Swapping residues in an antibody Fv against YoeB

The target is the putative mRNA interferase YoeB, from bacteria: MMIETDKESEEYTFEYTKKYASDIVLHKKSGQKKLLDKIASFLEELSQHPITGTGQVEPLKGYSERNVYSRRIDKKHRLIYEVFEDKKRVALLSAYGHYDE

The starting Fv, with heavy (HC) and light (LC) chains each numbered sequentially, is: VH: EVQLVESGGVVVQPGGSLRLSCAASGFTFSRYTMSWVRQAPGKGLEWVSLINYDDGSTYYADSVKGRFTISRDNSKNSLYLQMSSLRAEDTALYYCASSRHVTLLPYSLALGVWGKGTTVTVSS VL: DIQMTQSPSSLSASVGDRVTITCQASQVNDDSLNWYQQKPGKAPKLLIYDDWRLRTGVPSRFSGSGSGTDFTFTISSLQPEDIATYYCQQSENGLLTFGPGTKVDIK

All structures and binding effects described here are computed, and nothing has been measured.

The first variant puts tyrosine in place of HC Arg100 in CDR-H3, and it ranks about level with the start. The arginine forms a salt bridge with target Glu11, whereas the tyrosine finds no lasting partner. The antibody repositions and HC His101 hydrogen bonds to Glu11 instead, which may make up for the loss. The starting design stays.

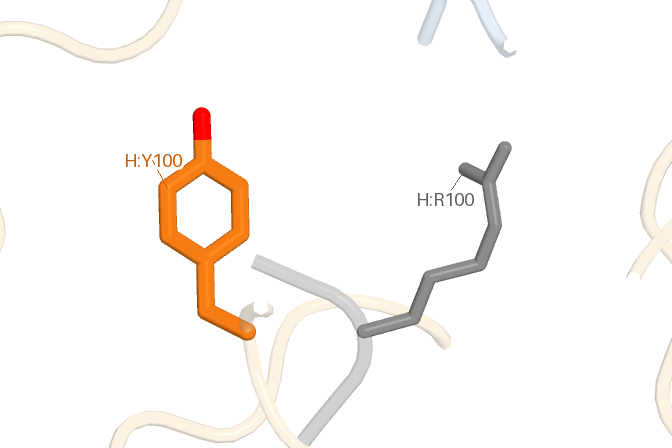
Tyrosine in place of HC Arg100, with the old binder overlaid on the new pose; close-ups show old side chains in gray, new ones in orange and target residues in blue, though none is near enough here. In every panel, a dashed line is a polar contact in that particular model; the discussion ignores those that don't recur across predictions.

With asparagine in place of HC Leu104, also in CDR-H3, the modelled interaction gets much weaker. The leucine nestles among target Ile24, Leu36, Ile39 and Ala40, while its backbone hydrogen bonds to target Tyr20. Asparagine keeps that bond and adds others to the target backbone, but loses Ile39 and the packing against Leu36. The new bonds apparently cannot pay for burying a polar amide in a greasy pocket.

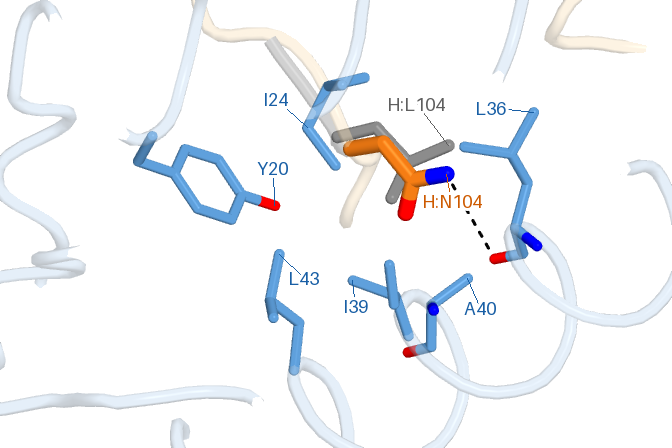
Asparagine in place of HC Leu104, with target Tyr20, Ile24, Leu36, Ile39, Ala40 and Leu43.

Glycine in place of HC Leu104, together with tyrosine in place of HC Pro106, ranks worse. Glycine has no side chain to offer the pocket. The tyrosine gives up the proline's contact with target Tyr16 to reach Ile24 and Lys28, and the loop rearranges its backbone bonds. Lost pocket packing is a plausible cause, but the two swaps cannot be separated.

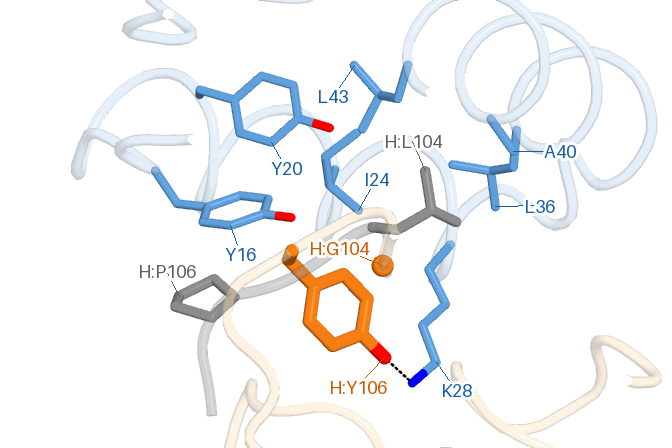
Glycine in place of HC Leu104 and tyrosine in place of HC Pro106, with target residues including Tyr16, Tyr20, Ile24 and Lys28.

Isoleucine in place of HC Leu105 is predicted to be harmful. Leucine rests against both Ala21 and Ile24 on a target helix, while isoleucine keeps only Ile24 and the antibody settles differently. The two side chains are equally large and similarly hydrophobic, so shape probably matters here.

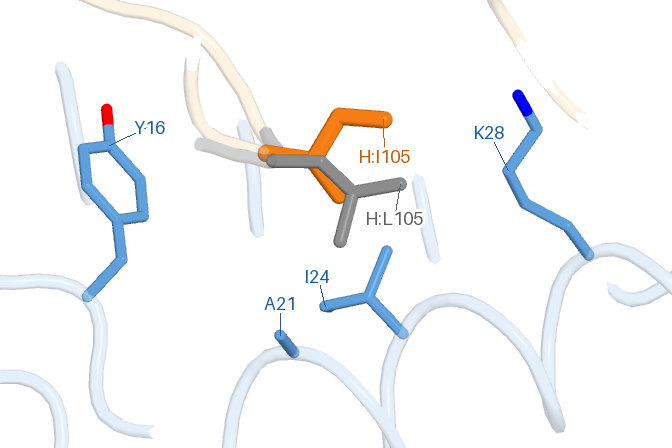
Isoleucine in place of HC Leu105, with target Tyr16, Ala21, Ile24 and Lys28.

The next variant combines phenylalanine in place of HC Tyr53 (CDR-H2) with tyrosine in place of LC Asp30 (CDR-L1), and it is superior by the score. HC Tyr53 only grazes target Phe14, but in the adjusted pose the phenylalanine lies against target Thr13. LC Tyr30 meets target Val25, Lys28 and Lys29, with a backbone hydrogen bond to Lys28, where the aspartate holds nothing consistently. Either swap could be responsible, and both go into the best design so far.

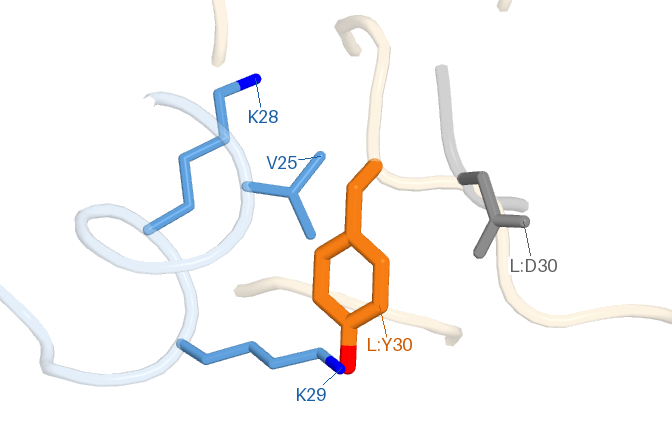
Tyrosine in place of LC Asp30, with target Val25, Lys28 and Lys29.

Glutamine in place of LC Arg55, in CDR-L2, is predicted to be advantageous. Neither residue stays in touch with the target, so the contacts do not explain the gain. The swap is carried forward with the previous two.

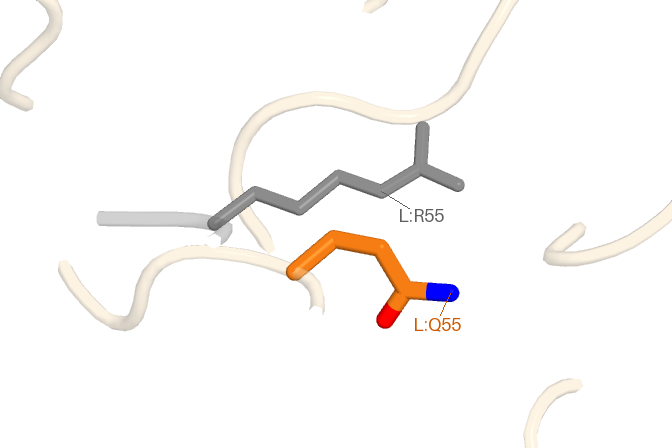
Glutamine in place of LC Arg55, with no target residue near enough to draw.

Lysine in place of HC His101 leaves the ranking essentially unchanged. In the best design so far, the histidine hydrogen bonds to the backbone of target Tyr12 and leans on Thr13. Lysine trades both for a salt bridge with target Glu11. It looks like an even exchange, and histidine stays.

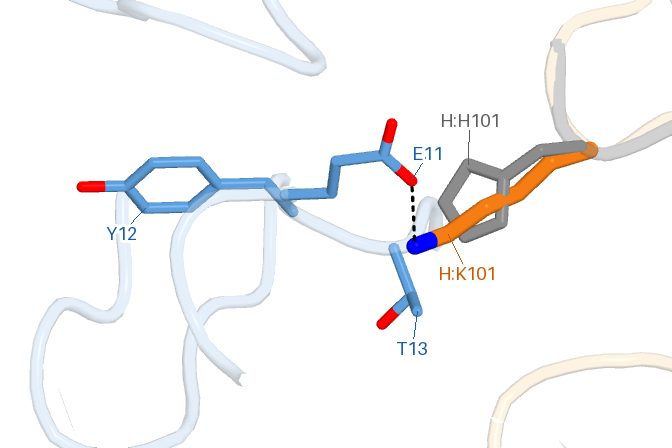
Lysine in place of HC His101, with target Glu11, Tyr12 and Thr13.

A variant with phenylalanine in place of HC Thr103 is inferior by the score. The backbone hydrogen bond to target Tyr16 survives, and the new ring even adds packing against that residue. The contacts give no clear reason for the drop, though the bulk may be awkward for the loop.

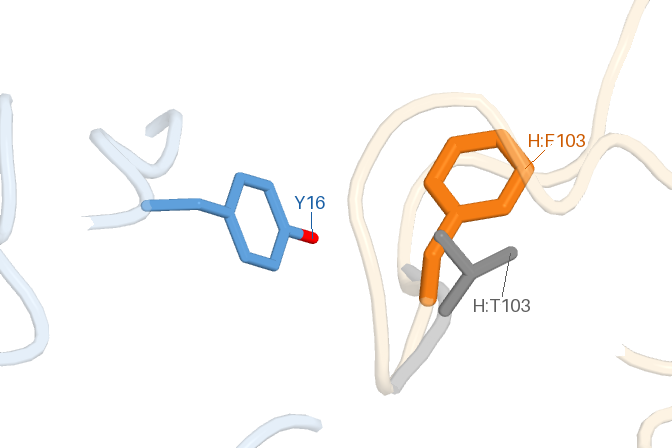
Phenylalanine in place of HC Thr103, with target Tyr16.

Putting tyrosine in place of HC Leu105 makes the modelled interaction weaker. The ring keeps target Ile24 and reaches Lys28, but leaves Ala21. Isoleucine loses the same contact, which suggests that leucine is valuable because it covers Ala21 and Ile24 together.

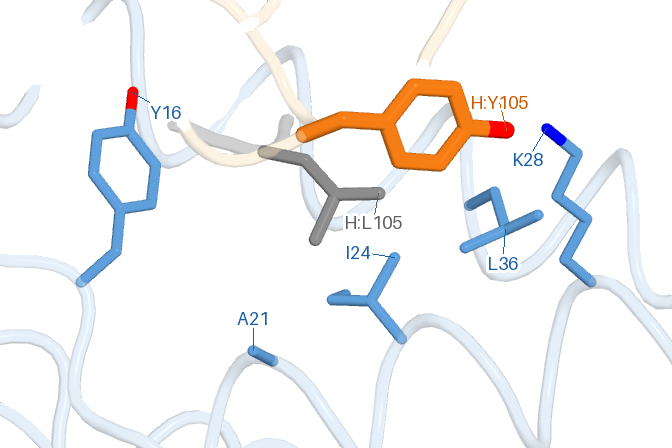
Tyrosine in place of HC Leu105, with target Tyr16, Ala21, Ile24, Lys28 and Leu36.

Glutamine in place of LC Tyr30 is predicted to be harmless. It still touches target Val25 but drops the contact with Lys29 and the backbone bond to Lys28, so those interactions seem to contribute little. With nothing gained, the tyrosine remains.

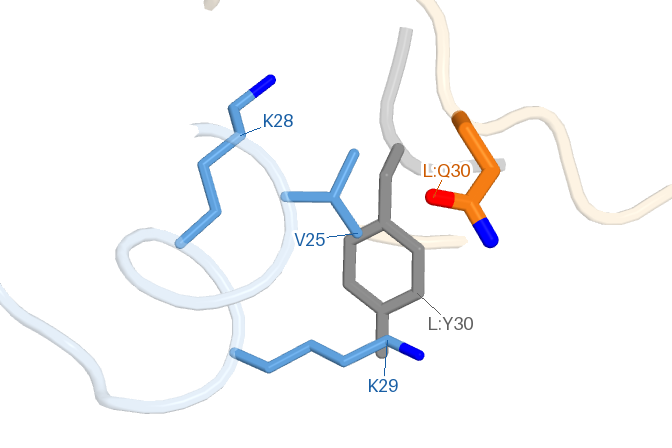
Glutamine in place of LC Tyr30, with target Val25, Lys28 and Lys29.

Glutamine in place of HC Leu104 ranks far worse. It keeps the backbone bond to target Tyr20 and hydrogen bonds to the backbone of Leu36, but of the leucine's packing only Ala40 remains. The antibody also moves, and HC Arg31 loses its bond to target Glu11. As with asparagine, a polar tip seems a poor substitute for hydrocarbon here.

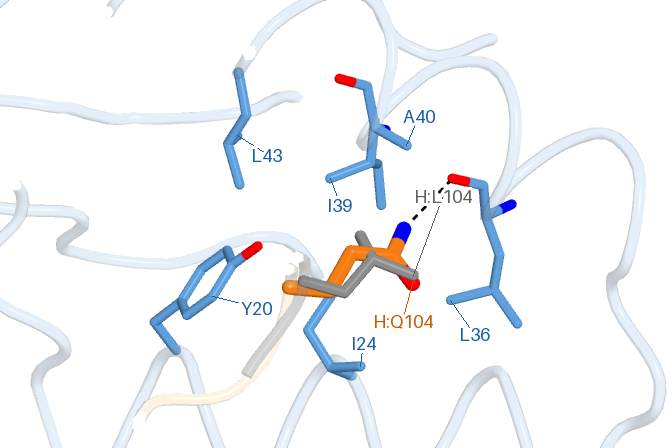
Glutamine in place of HC Leu104, with target Tyr20, Ile24, Leu36, Ile39, Ala40 and Leu43.

Histidine in place of HC Val102, paired with tryptophan in place of HC Leu104, is predicted to be severely damaging. The valine sits against target Phe14, Leu43 and Glu44; histidine keeps only Phe14 and turns toward Glu11, Tyr12 and Ser47. Tryptophan touches target Lys28 and Leu36 but misses Ile24, Ile39 and Ala40. As the pose changes, HC Tyr32 loses its bond to target Glu11, and HC Arg100 loses the salt bridge it now makes with target Glu44. The rings may be too large for these sites, though neither can be blamed alone.

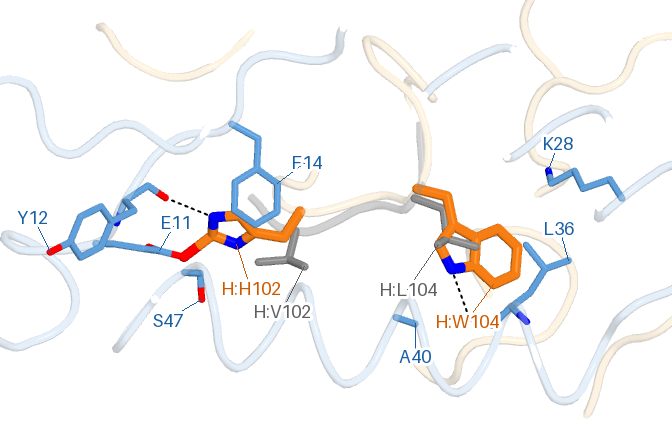
Histidine in place of HC Val102 and tryptophan in place of HC Leu104, with target residues including Phe14, Lys28, Leu36 and Ser47.

Tyrosine in place of HC Arg31, in CDR-H1, makes no real difference to the ranking. Arginine hydrogen bonds to the target backbone at Glu11 and Lys88 and touches Thr13. Tyrosine loses those bonds and simply lies against Glu11 and Thr13, which appears to serve about as well. The arginine is kept.

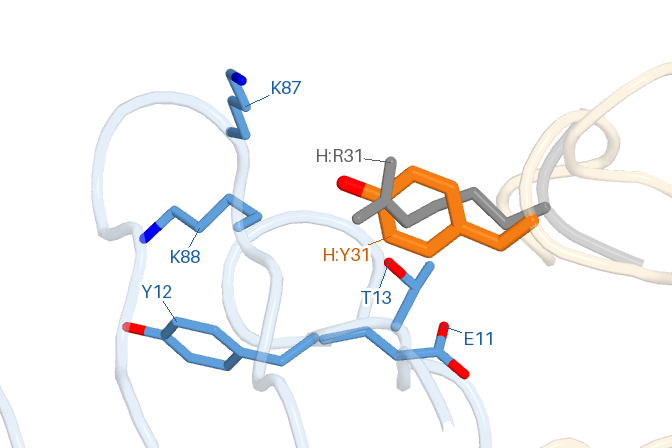
Tyrosine in place of HC Arg31, with target Glu11, Tyr12, Thr13, Lys87 and Lys88.

Aspartate in place of LC Tyr30 restores the starting residue and is predicted to be tolerated. Like glutamine, it contacts only target Val25. Since the tyrosine seems dispensable, the earlier paired gain may owe more to HC Phe53, although that swap is never tried by itself. The best design so far keeps LC Tyr30.

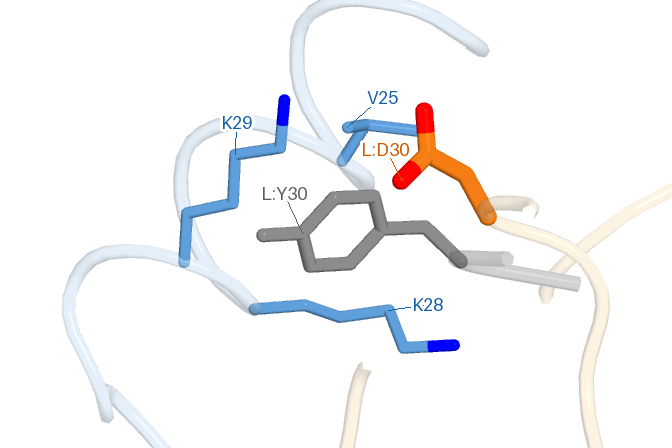
Aspartate in place of LC Tyr30, with target Val25, Lys28 and Lys29.

With aspartate in place of HC Arg31, the modelled interaction holds roughly steady, and the swap is not adopted. Only the contact with target Thr13 remains. Positive, aromatic and negative side chains all fare alike here, so the arginine's hydrogen bonds are probably worth little.

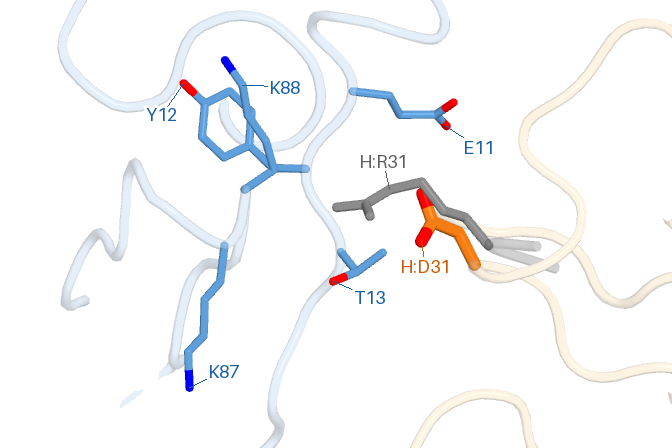
Aspartate in place of HC Arg31, with target Glu11, Tyr12, Thr13, Lys87 and Lys88.

Histidine in place of LC Arg53, in CDR-L2, is neither superior nor inferior by the score. The salt bridge with target Asp37 becomes a hydrogen bond, and the contact with target Ala40 persists. A polar partner for Asp37 seems sufficient without a full charge, but the arginine stays.

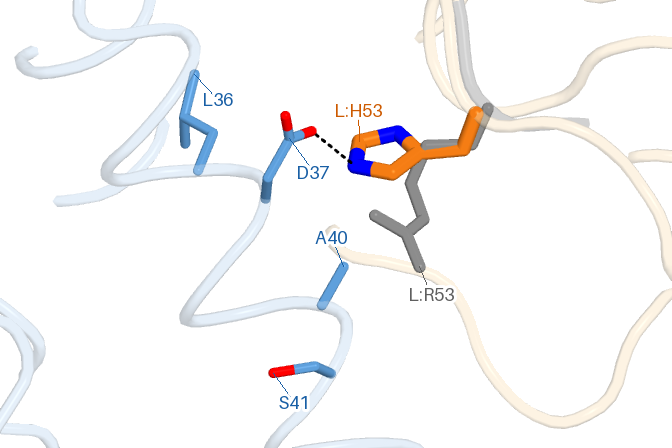
Histidine in place of LC Arg53, with target Leu36, Asp37, Ala40 and Ser41.

Methionine in place of HC Leu104 ranks worse. It keeps the bond to target Tyr20 and touches the same four pocket residues, so the contacts alone do not account for this. Its greasy character may explain why it suffers less than the amides, while its flexible, unbranched chain may fit less snugly than leucine.

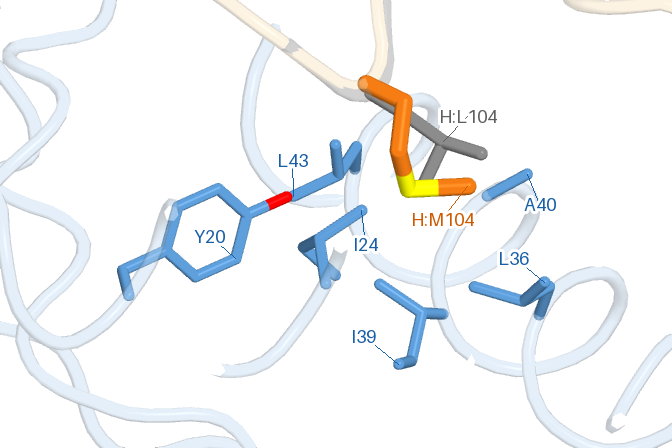
Methionine in place of HC Leu104, with target Tyr20, Ile24, Leu36, Ile39, Ala40 and Leu43.

The best design overall has phenylalanine in place of HC Tyr53, tyrosine in place of LC Asp30 and glutamine in place of LC Arg55. It ranks far better than the start, and its interface is predicted with confidence.

Its sequence is: VH: EVQLVESGGVVVQPGGSLRLSCAASGFTFSRYTMSWVRQAPGKGLEWVSLINFDDGSTYYADSVKGRFTISRDNSKNSLYLQMSSLRAEDTALYYCASSRHVTLLPYSLALGVWGKGTTVTVSS VL: DIQMTQSPSSLSASVGDRVTITCQASQVNYDSLNWYQQKPGKAPKLLIYDDWRLQTGVPSRFSGSGSGTDFTFTISSLQPEDIATYYCQQSENGLLTFGPGTKVDIK

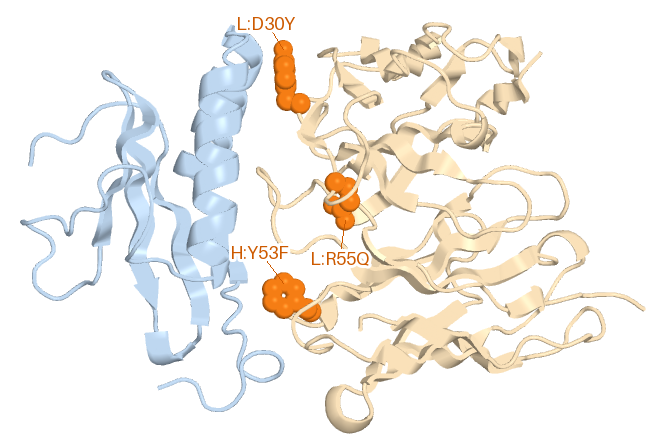
The final complex, with the target in pale blue, the binder in pale orange and side chains that differ from the start as orange spheres.

Against YoeB, the predictions favor a compact, largely hydrophobic CDR-H3. Above all they favor leucine at HC 104, filling the pocket of target Ile24, Leu36, Ile39 and Ala40. They also prefer leucine at HC 105 over target Ala21 and Ile24, and threonine rather than a large ring at HC 103, with the loop backbone bonded to target Tyr16 and Tyr20. HC Val102 and Pro106 add packing, but are only changed alongside position 104, so their own needs are uncertain.

Around that core, the best design has LC Trp52 against target Lys33, Leu36 and Asp37, and LC Asp51 paired with target Lys28, neither of them varied. HC Phe53 and LC Gln55 are worth keeping, the first tentatively and the second without a structural explanation. HC 31, 100 and 101 and LC 30 and 53 accept the alternatives tried. What the predictions warn against is putting polar groups in the hydrophobic pocket, or changing the size and shape of the side chains at the CDR-H3 tip, even when that brings new contacts.